# Substitutions in a minibinder against a Betaentomopoxvirus N1R/p28-like protein

The starting design is a 94-residue minibinder that lays two helices across a largely helical face of the N1R/p28-like protein from Betaentomopoxvirus. All structures and changes in binding described here are predictions, not measurements.

Target sequence, possibly a single domain: MRGITFKNIVDNTIKWFQSNDNLIDLSLLISIIINELCVEYSLQCKIIHKYFKQGNKYFHYFLVSDGHTIYDTTLVNEENIFDTIDYNNLSDEEKMYEDILLNEYLSYVKNGIVDTNIYYYFDEIIKIIER

Starting binder: MPLTKEEKDEAQELKVEVMIELGKEFVRAMRKFGKGGNEENLEKIKELLAEVFDEFMDFIDEHGGRATLEEIEEFSERMAEKIRELVEELKRRQ

In silico complex, binder last:
Amino acid sequence: MRGITFKNIVDNTIKWFQSNDNLIDLSLLISIIINELCVEYSLQCKIIHKYFKQGNKYFHYFLVSDGHTIYDTTLVNEENIFDTIDYNNLSDEEKMYEDILLNEYLSYVKNGIVDTNIYYYFDEIIKIIER
Amino acid sequence: MPLTKEEKDEAQELKVEVMIELGKEFVRAMRKFGKGGNEENLEKIKELLAEVFDEFMDFIDEHGGRATLEEIEEFSERMAEKIRELVEELKRRQ
């Protein structure tokens, strides 16, 4: 029980979502849950927004950090961070498209939070972390 | 007055930060006031969440990449006030 760490919280939160198949891949929701668990255990957490570009498409990515280590909330047991870019490195065309993607992401986050019993997720993940 | 490139970059990151902070507030409210499957509280929170995020999508559509930092901050504060009002109402019911 003692010695709950940032990595503990990150690993078990991600594993819970992957093993239960309860949510579509929502890196922001997972990052928010990790952040709130860190608050409960008095640990530092920051949610970091980046862009990942694959071919001609780009994606919003959310990462979590304790100030020392950064974890991708979509990758369990892998420490690879995709090649990420800052907004400044997007082309002018990509910047014009970016607000459309943000609206899509807002809708996705809204539906994910509305459609879930978020309190249940916290209880289940805490059981795993404190085993 | 048109935004500089630097101002556009700051405005874009602030929009994302607003999304994150609103999400945190709704998750906190659901966790605190939806505990034990309190369906009435959950329904009220989900209704406001849907309203707030729909207004956020409308805000993005109306301003596109032209929203100023001040406009985004004013929007964010208006949404935060709606959340605080709901939270105070839910506290009174406990």

On the binder's first helix, Val16, Met19, Ile20 and Val27 meet a mostly hydrophobic target surface that includes Leu28, Ile32 and Phe62. Polar side chains at either end reach the target's Glu36, Glu40, Glu98 and Asp99. The second helix gathers Phe53, Phe56 and Met57 around target Leu106. Each mutant is made from, and compared with, the best design so far, and only improvements are kept.

## Gly34Met

Gly34Met is predicted to weaken binding. Glycine hardly reaches target Tyr119, whereas methionine rests against it, as does binder Met30. Farther along the helix, however, binder Gln12 and Lys15 lose their polar links to target Glu98 and Asp99. The extra packing may not repay those losses.

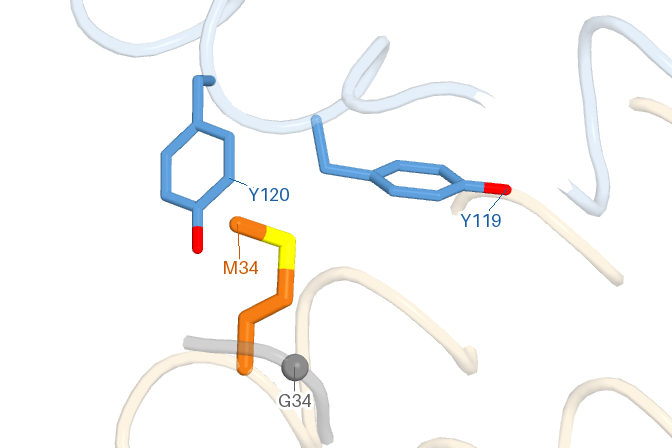
Gly34Met beside target Tyr119 and Tyr120, with the old side chain gray, the new one orange and target residues blue. In every panel, a dashed line is a polar contact in that particular model; some don't hold up in repeat predictions, and the text doesn't count them.

## Leu42Ile and Ala50Pro

With Leu42Ile and Ala50Pro, the design is less likely to bind, by the model. Isoleucine gives up leucine's contact with target Tyr119. Proline reaches target Val114, where alanine only grazed Lys110, but it lacks the backbone NH that a helix uses for hydrogen bonding. Either substitution could be responsible.

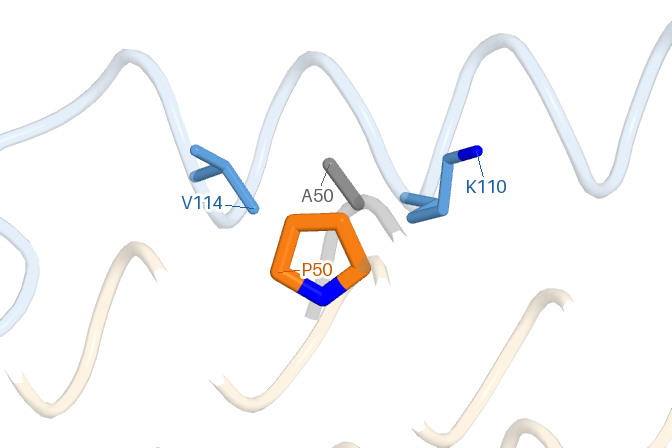
Ala50Pro with target Lys110 and Val114.

## Val27Ala

Val27Ala is predicted to destabilize the complex. Valine sits among target Ile32, Ile118 and Phe122, which alanine's lone methyl group only brushes. Binder Phe26 gains contact with target Ile113, but the hydrophobic hollow probably remains underfilled.

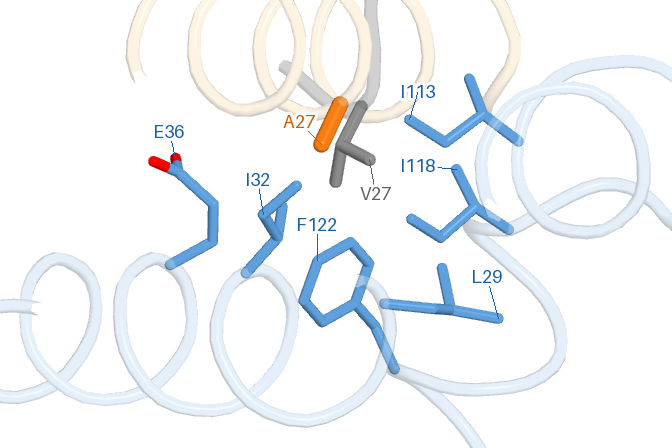
Val27Ala among target Ile32, Ile113, Ile118 and Phe122.

## Met19Tyr

The Met19Tyr mutant is predicted to bind more weakly. Flexible methionine fits against target Leu28, Phe62, Leu102, Tyr105 and Leu106. Tyrosine retains only Leu28 and Leu106, adding a hydrogen bond to the latter's backbone. A rigid ring seems less able to follow this irregular surface.

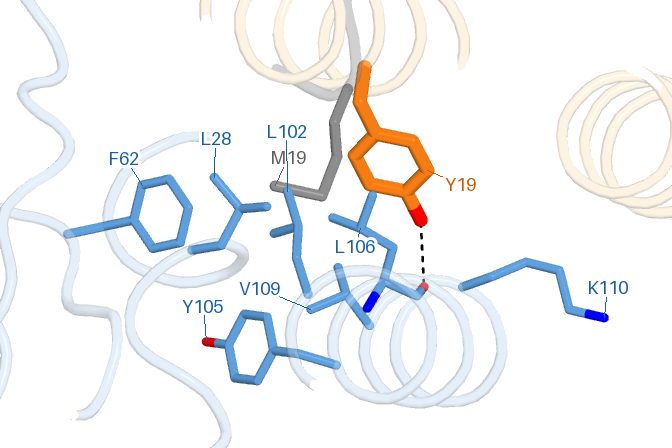
Met19Tyr with target Leu28, Phe62, Leu102, Tyr105 and Leu106.

## Phe53Pro

Phe53Pro makes binding less likely, by the model. Phenylalanine spans target Leu106, Val109 and Lys110, while proline touches only Leu106. Binder Leu49 also loses its hold on target Lys110 and Ile113, suggesting that proline disturbs the second helix as well as removing a broad hydrophobic surface.

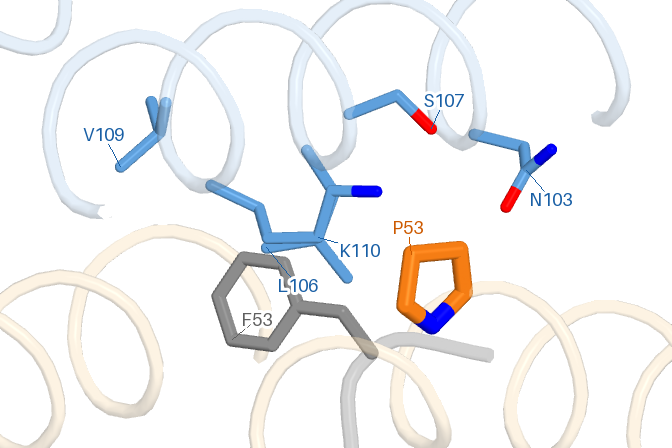
Phe53Pro opposite target Leu106, Val109 and Lys110.

## Phe56Ile

Weaker binding is predicted for Phe56Ile. The aromatic ring reaches target Leu106, but the shorter isoleucine finds no steady partner. Binder Met19 also slips away from target Leu102 and Tyr105, so Phe56 may help organize the packing around it.

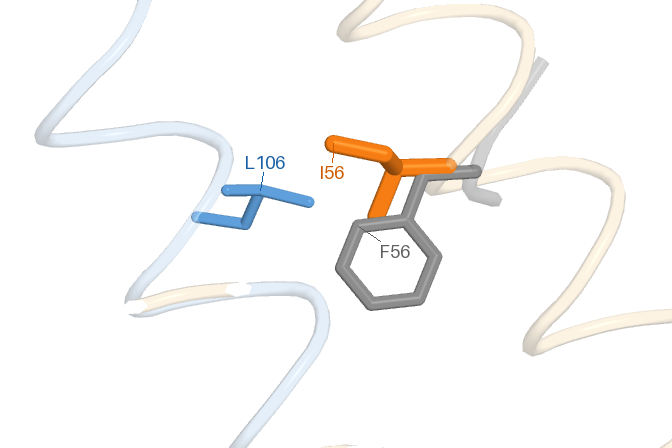
Phe56Ile near target Leu106.

## Val16Leu and Ala50Lys

Together, Val16Leu and Ala50Lys leave predicted binding about the same. Leucine keeps valine's contact with target His49 and exchanges Phe62 for His60 and Leu102. The new lysine lies against target Val114, while binder Leu49 loses target Lys110. These trades appear to balance, and neither substitution is kept.

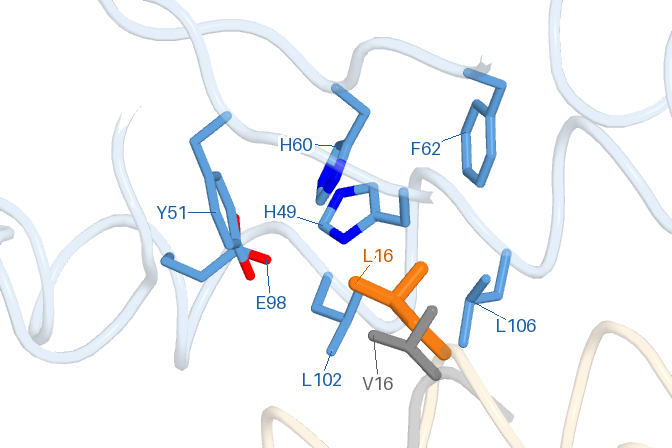
Val16Leu among target His49, His60, Phe62 and Leu102.

## Ala50Pro and Ile60Arg

Pairing Ala50Pro with Ile60Arg is predicted to destabilize the complex. Where isoleucine simply touches target Asp99, arginine forms a salt bridge with it, contacts Leu102 and hydrogen-bonds to Asn103. Yet binder Lys15 and Gly65 lose their own links to Asp99, so arginine may merely displace existing partners. Proline again meets target Val114 and may strain the helix; the effects cannot be separated.

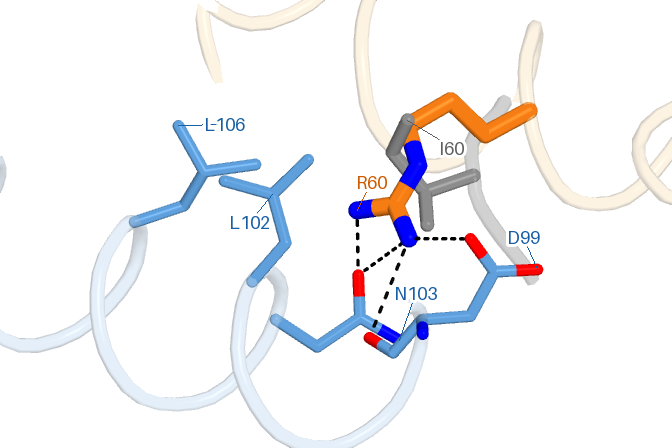
Ile60Arg with target Asp99, Leu102 and Asn103.

## Val27Ala and Arg31Ile

The mutant carrying Val27Ala and Arg31Ile is about as likely to bind as the best design so far, by the model. Alanine trades valine's packing for contact with target Ile113. Isoleucine loses arginine's salt bridge to target Glu40 but keeps Phe122 and adds Glu36. Since Val27Ala alone is unfavorable, Arg31Ile appears to compensate, perhaps by adding nonpolar bulk a turn away. The pair is not retained.

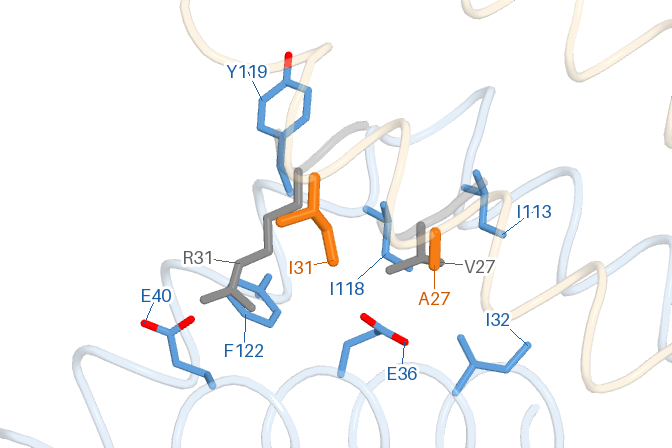
Arg31Ile and Val27Ala with target Glu36, Glu40, Ile113 and Phe122.

## Val16Arg and Arg28Met

With Val16Arg and Arg28Met, the design is predicted to bind far more weakly. Arg16 leaves target Phe62, hydrogen-bonds to Tyr51 and forms a salt bridge with Glu98, which binder Gln12 no longer contacts. Met28 still touches target Glu36 but cannot pair with its charge. A long, charged residue at position 16 may upset the nearby polar network, though this mutant does not isolate that effect.

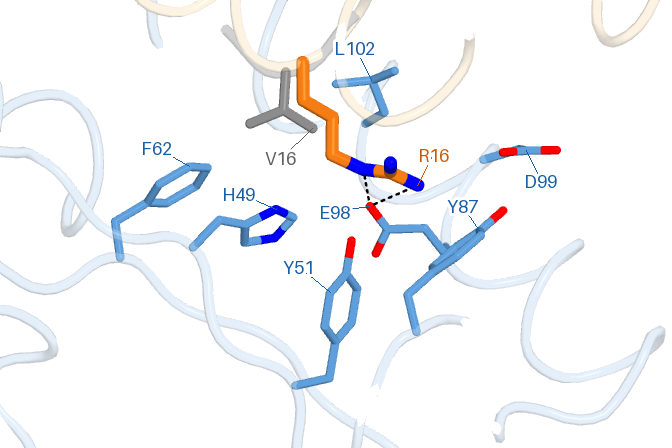
Val16Arg among target His49, Tyr51, Phe62 and Glu98.

## Arg28Ser

Arg28Ser has essentially no effect on predicted binding. Serine is too short to do more than graze target Glu36, but binder Arg31 takes over the salt bridge. Arg28 thus looks dispensable, which casts suspicion on Val16Arg in the previous mutant.

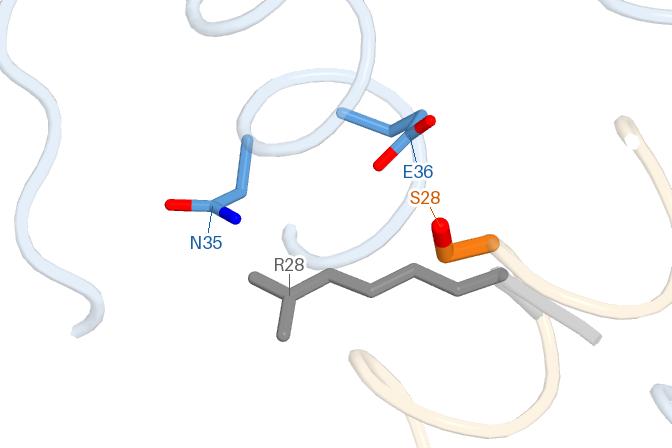
Arg28Ser beside target Asn35 and Glu36.

## Ile20Trp and Val27Ile

The combination of Ile20Trp and Val27Ile is predicted neither to stabilize nor to destabilize the complex. Tryptophan keeps target Ile47 and Phe62 and adds Leu28 and His49, while Ile27 extends valine's contacts to target Ile113. There seems to be room for both, but the contacts do not explain the lack of benefit. The starting design remains the best so far.

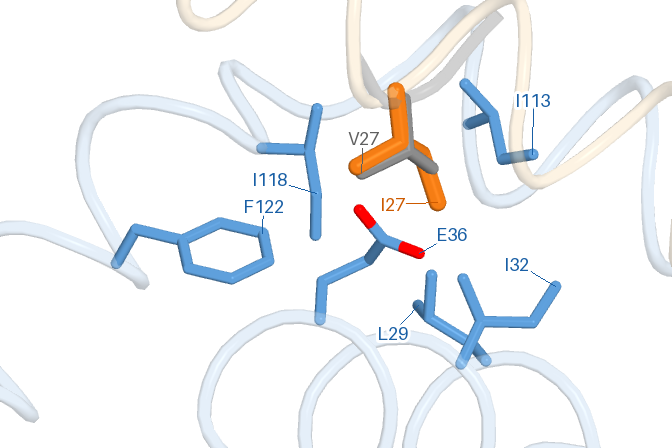
Val27Ile with target Ile32, Ile113, Ile118 and Phe122.

## Met57Ile

The Met57Ile mutant is predicted to bind more tightly and becomes the best design so far. Both side chains lie against target Asn103 and Leu106, and the new hydrogen bond from binder Asp9 to target Tyr87 forms elsewhere. Local contacts therefore do not explain the gain. Isoleucine may cover the same patch with less flexibility to lose on binding.

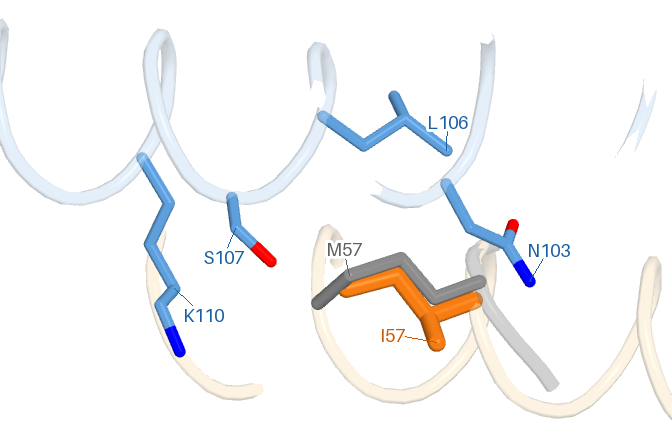
Met57Ile opposite target Asn103 and Leu106.

## Lys24Pro and Val27Leu

Lys24Pro with Val27Leu is predicted to destabilize the complex greatly. Proline keeps lysine's contact with target Ile32 and adds Glu36; leucine keeps valine's partners and adds target Ile33 and Glu36. Meanwhile, binder Lys15 loses its salt bridge to target Asp99. Distortion of the first helix by proline is a plausible cause, although leucine may also fit poorly.

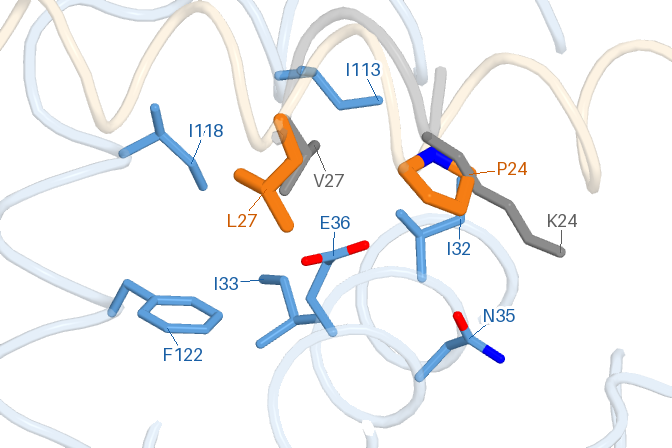
Val27Leu and Lys24Pro with target Ile32, Ile33, Glu36 and Phe122.

## Asp9Lys

By the model, Asp9Lys leaves the likelihood of binding about unchanged. Aspartate hydrogen-bonds to target Tyr87 and pairs with Lys95, whereas lysine just rests against Tyr87 and Asn88. Tolerance of a charge reversal suggests that this edge of the interface contributes little. Asp9 stays.

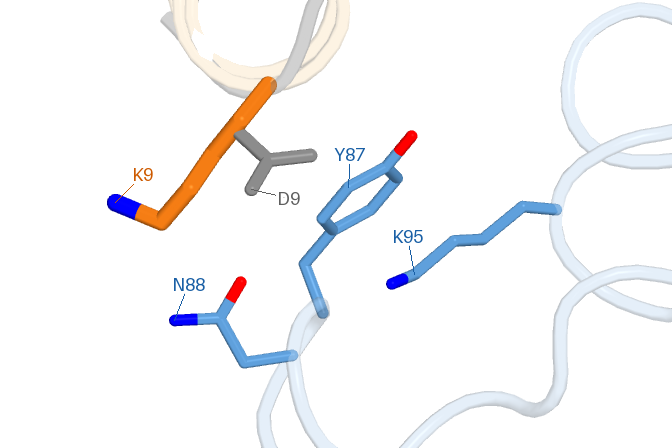
Asp9Lys near target Tyr87, Asn88 and Lys95.

## Val16His and Lys24Phe

Val16His and Lys24Phe together are predicted to stabilize the complex, and both join Met57Ile in the best design so far. Histidine gives up valine's contact with target Phe62 but touches Leu102 and hydrogen-bonds to His49 and Glu98, without displacing binder Gln12. Phenylalanine spreads beyond lysine's contact with target Ile32 to Asn35, Glu36 and Ile47. The gain could come from the compact polar ring, the broader packing or both.

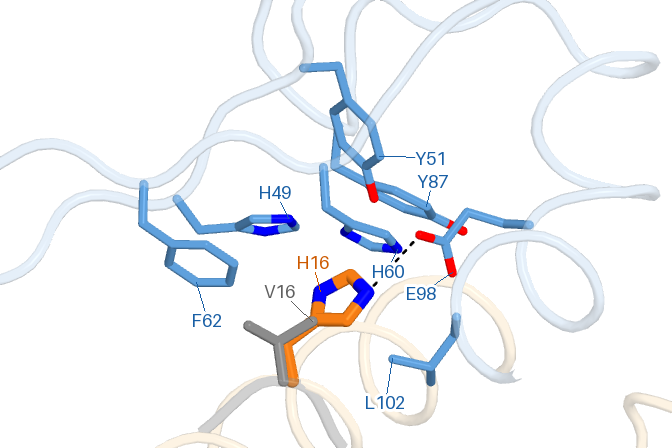
Val16His among target His49, Phe62, Glu98 and Leu102.

## Met30Leu

The Met30Leu mutant is predicted to bind about as tightly as the best design so far. Both side chains only skim target Ile113, Ile118 and Tyr119, so little seems to depend on their shape. Binder His16 loses its hydrogen bond to target His49 at no evident cost. Met30 is retained.

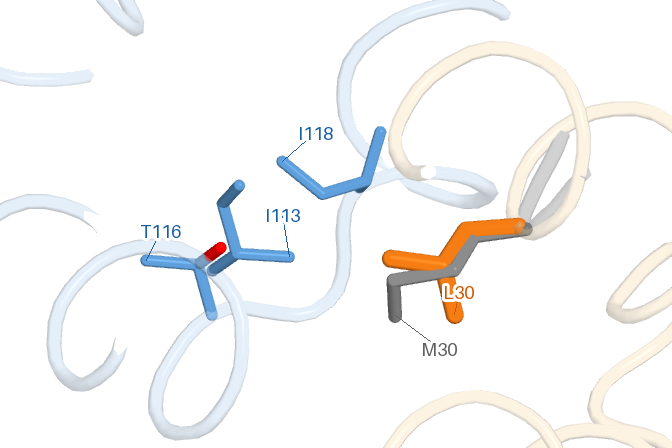
Met30Leu near target Ile113, Thr116 and Ile118.

## Gln12Ala and Val27Ile

Gln12Ala with Val27Ile makes the design much less likely to bind, by the model. Alanine still touches target Tyr87 but loses glutamine's hydrogen bonds to Glu98 and Asp99. Isoleucine keeps valine's partners and adds target Leu29. Because Val27Ile is tolerated alongside Ile20Trp, losing glutamine is the likelier cause, though neither substitution is tested alone.

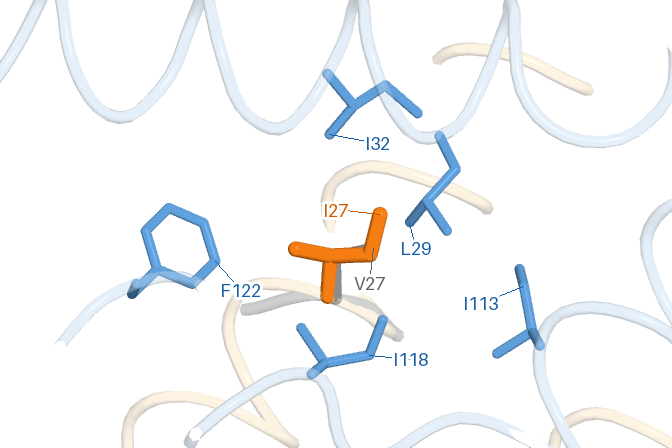
Val27Ile with target Leu29, Ile32, Ile118 and Phe122.

## The design with Val16His, Lys24Phe and Met57Ile

The best design overall carries Val16His, Lys24Phe and Met57Ile. It is predicted to bind far more tightly than the starting design, and its interface is modelled with confidence.

Final binder: MPLTKEEKDEAQELKHEVMIELGFEFVRAMRKFGKGGNEENLEKIKELLAEVFDEFIDFIDEHGGRATLEEIEEFSERMAEKIRELVEELKRRQ

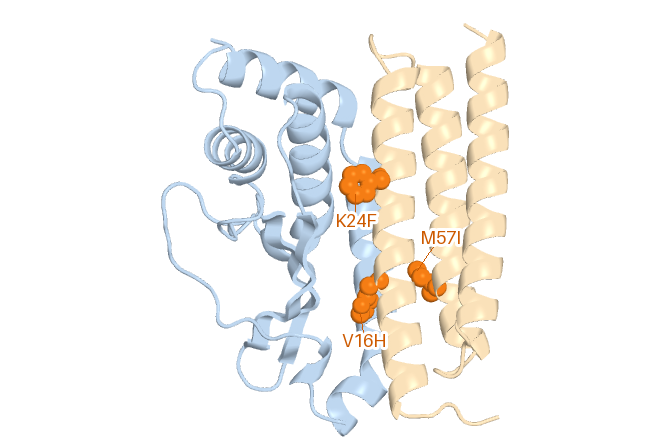
The whole final complex, with the target pale blue, the binder pale orange and the substituted His16, Phe24 and Ile57 side chains as orange spheres.

## What this target wants from a binder

The predictions favor a closely fitted hydrophobic center around target Leu106: flexible methionine at binder position 19, aromatic rings at 53 and 56, and isoleucine at 57. Valine at 27 suits the hollow between target Ile32, Ile118 and Phe122. Phenylalanine at 24 and histidine at 16 are favored as a pair, with their separate contributions unknown.

They also favor preserving the polar links from binder Gln12 and Lys15 to target Glu98 and Asp99, which many unfavorable mutants disturb. Binder positions 9, 28 and 30 appear more forgiving.

The predictions argue against tyrosine at 19, methionine at 34, and shrinking 27 or 56 alone, and they make arginine at 16 suspect. Proline within either interface helix is best avoided, since every mutant that introduces one is predicted to bind more weakly.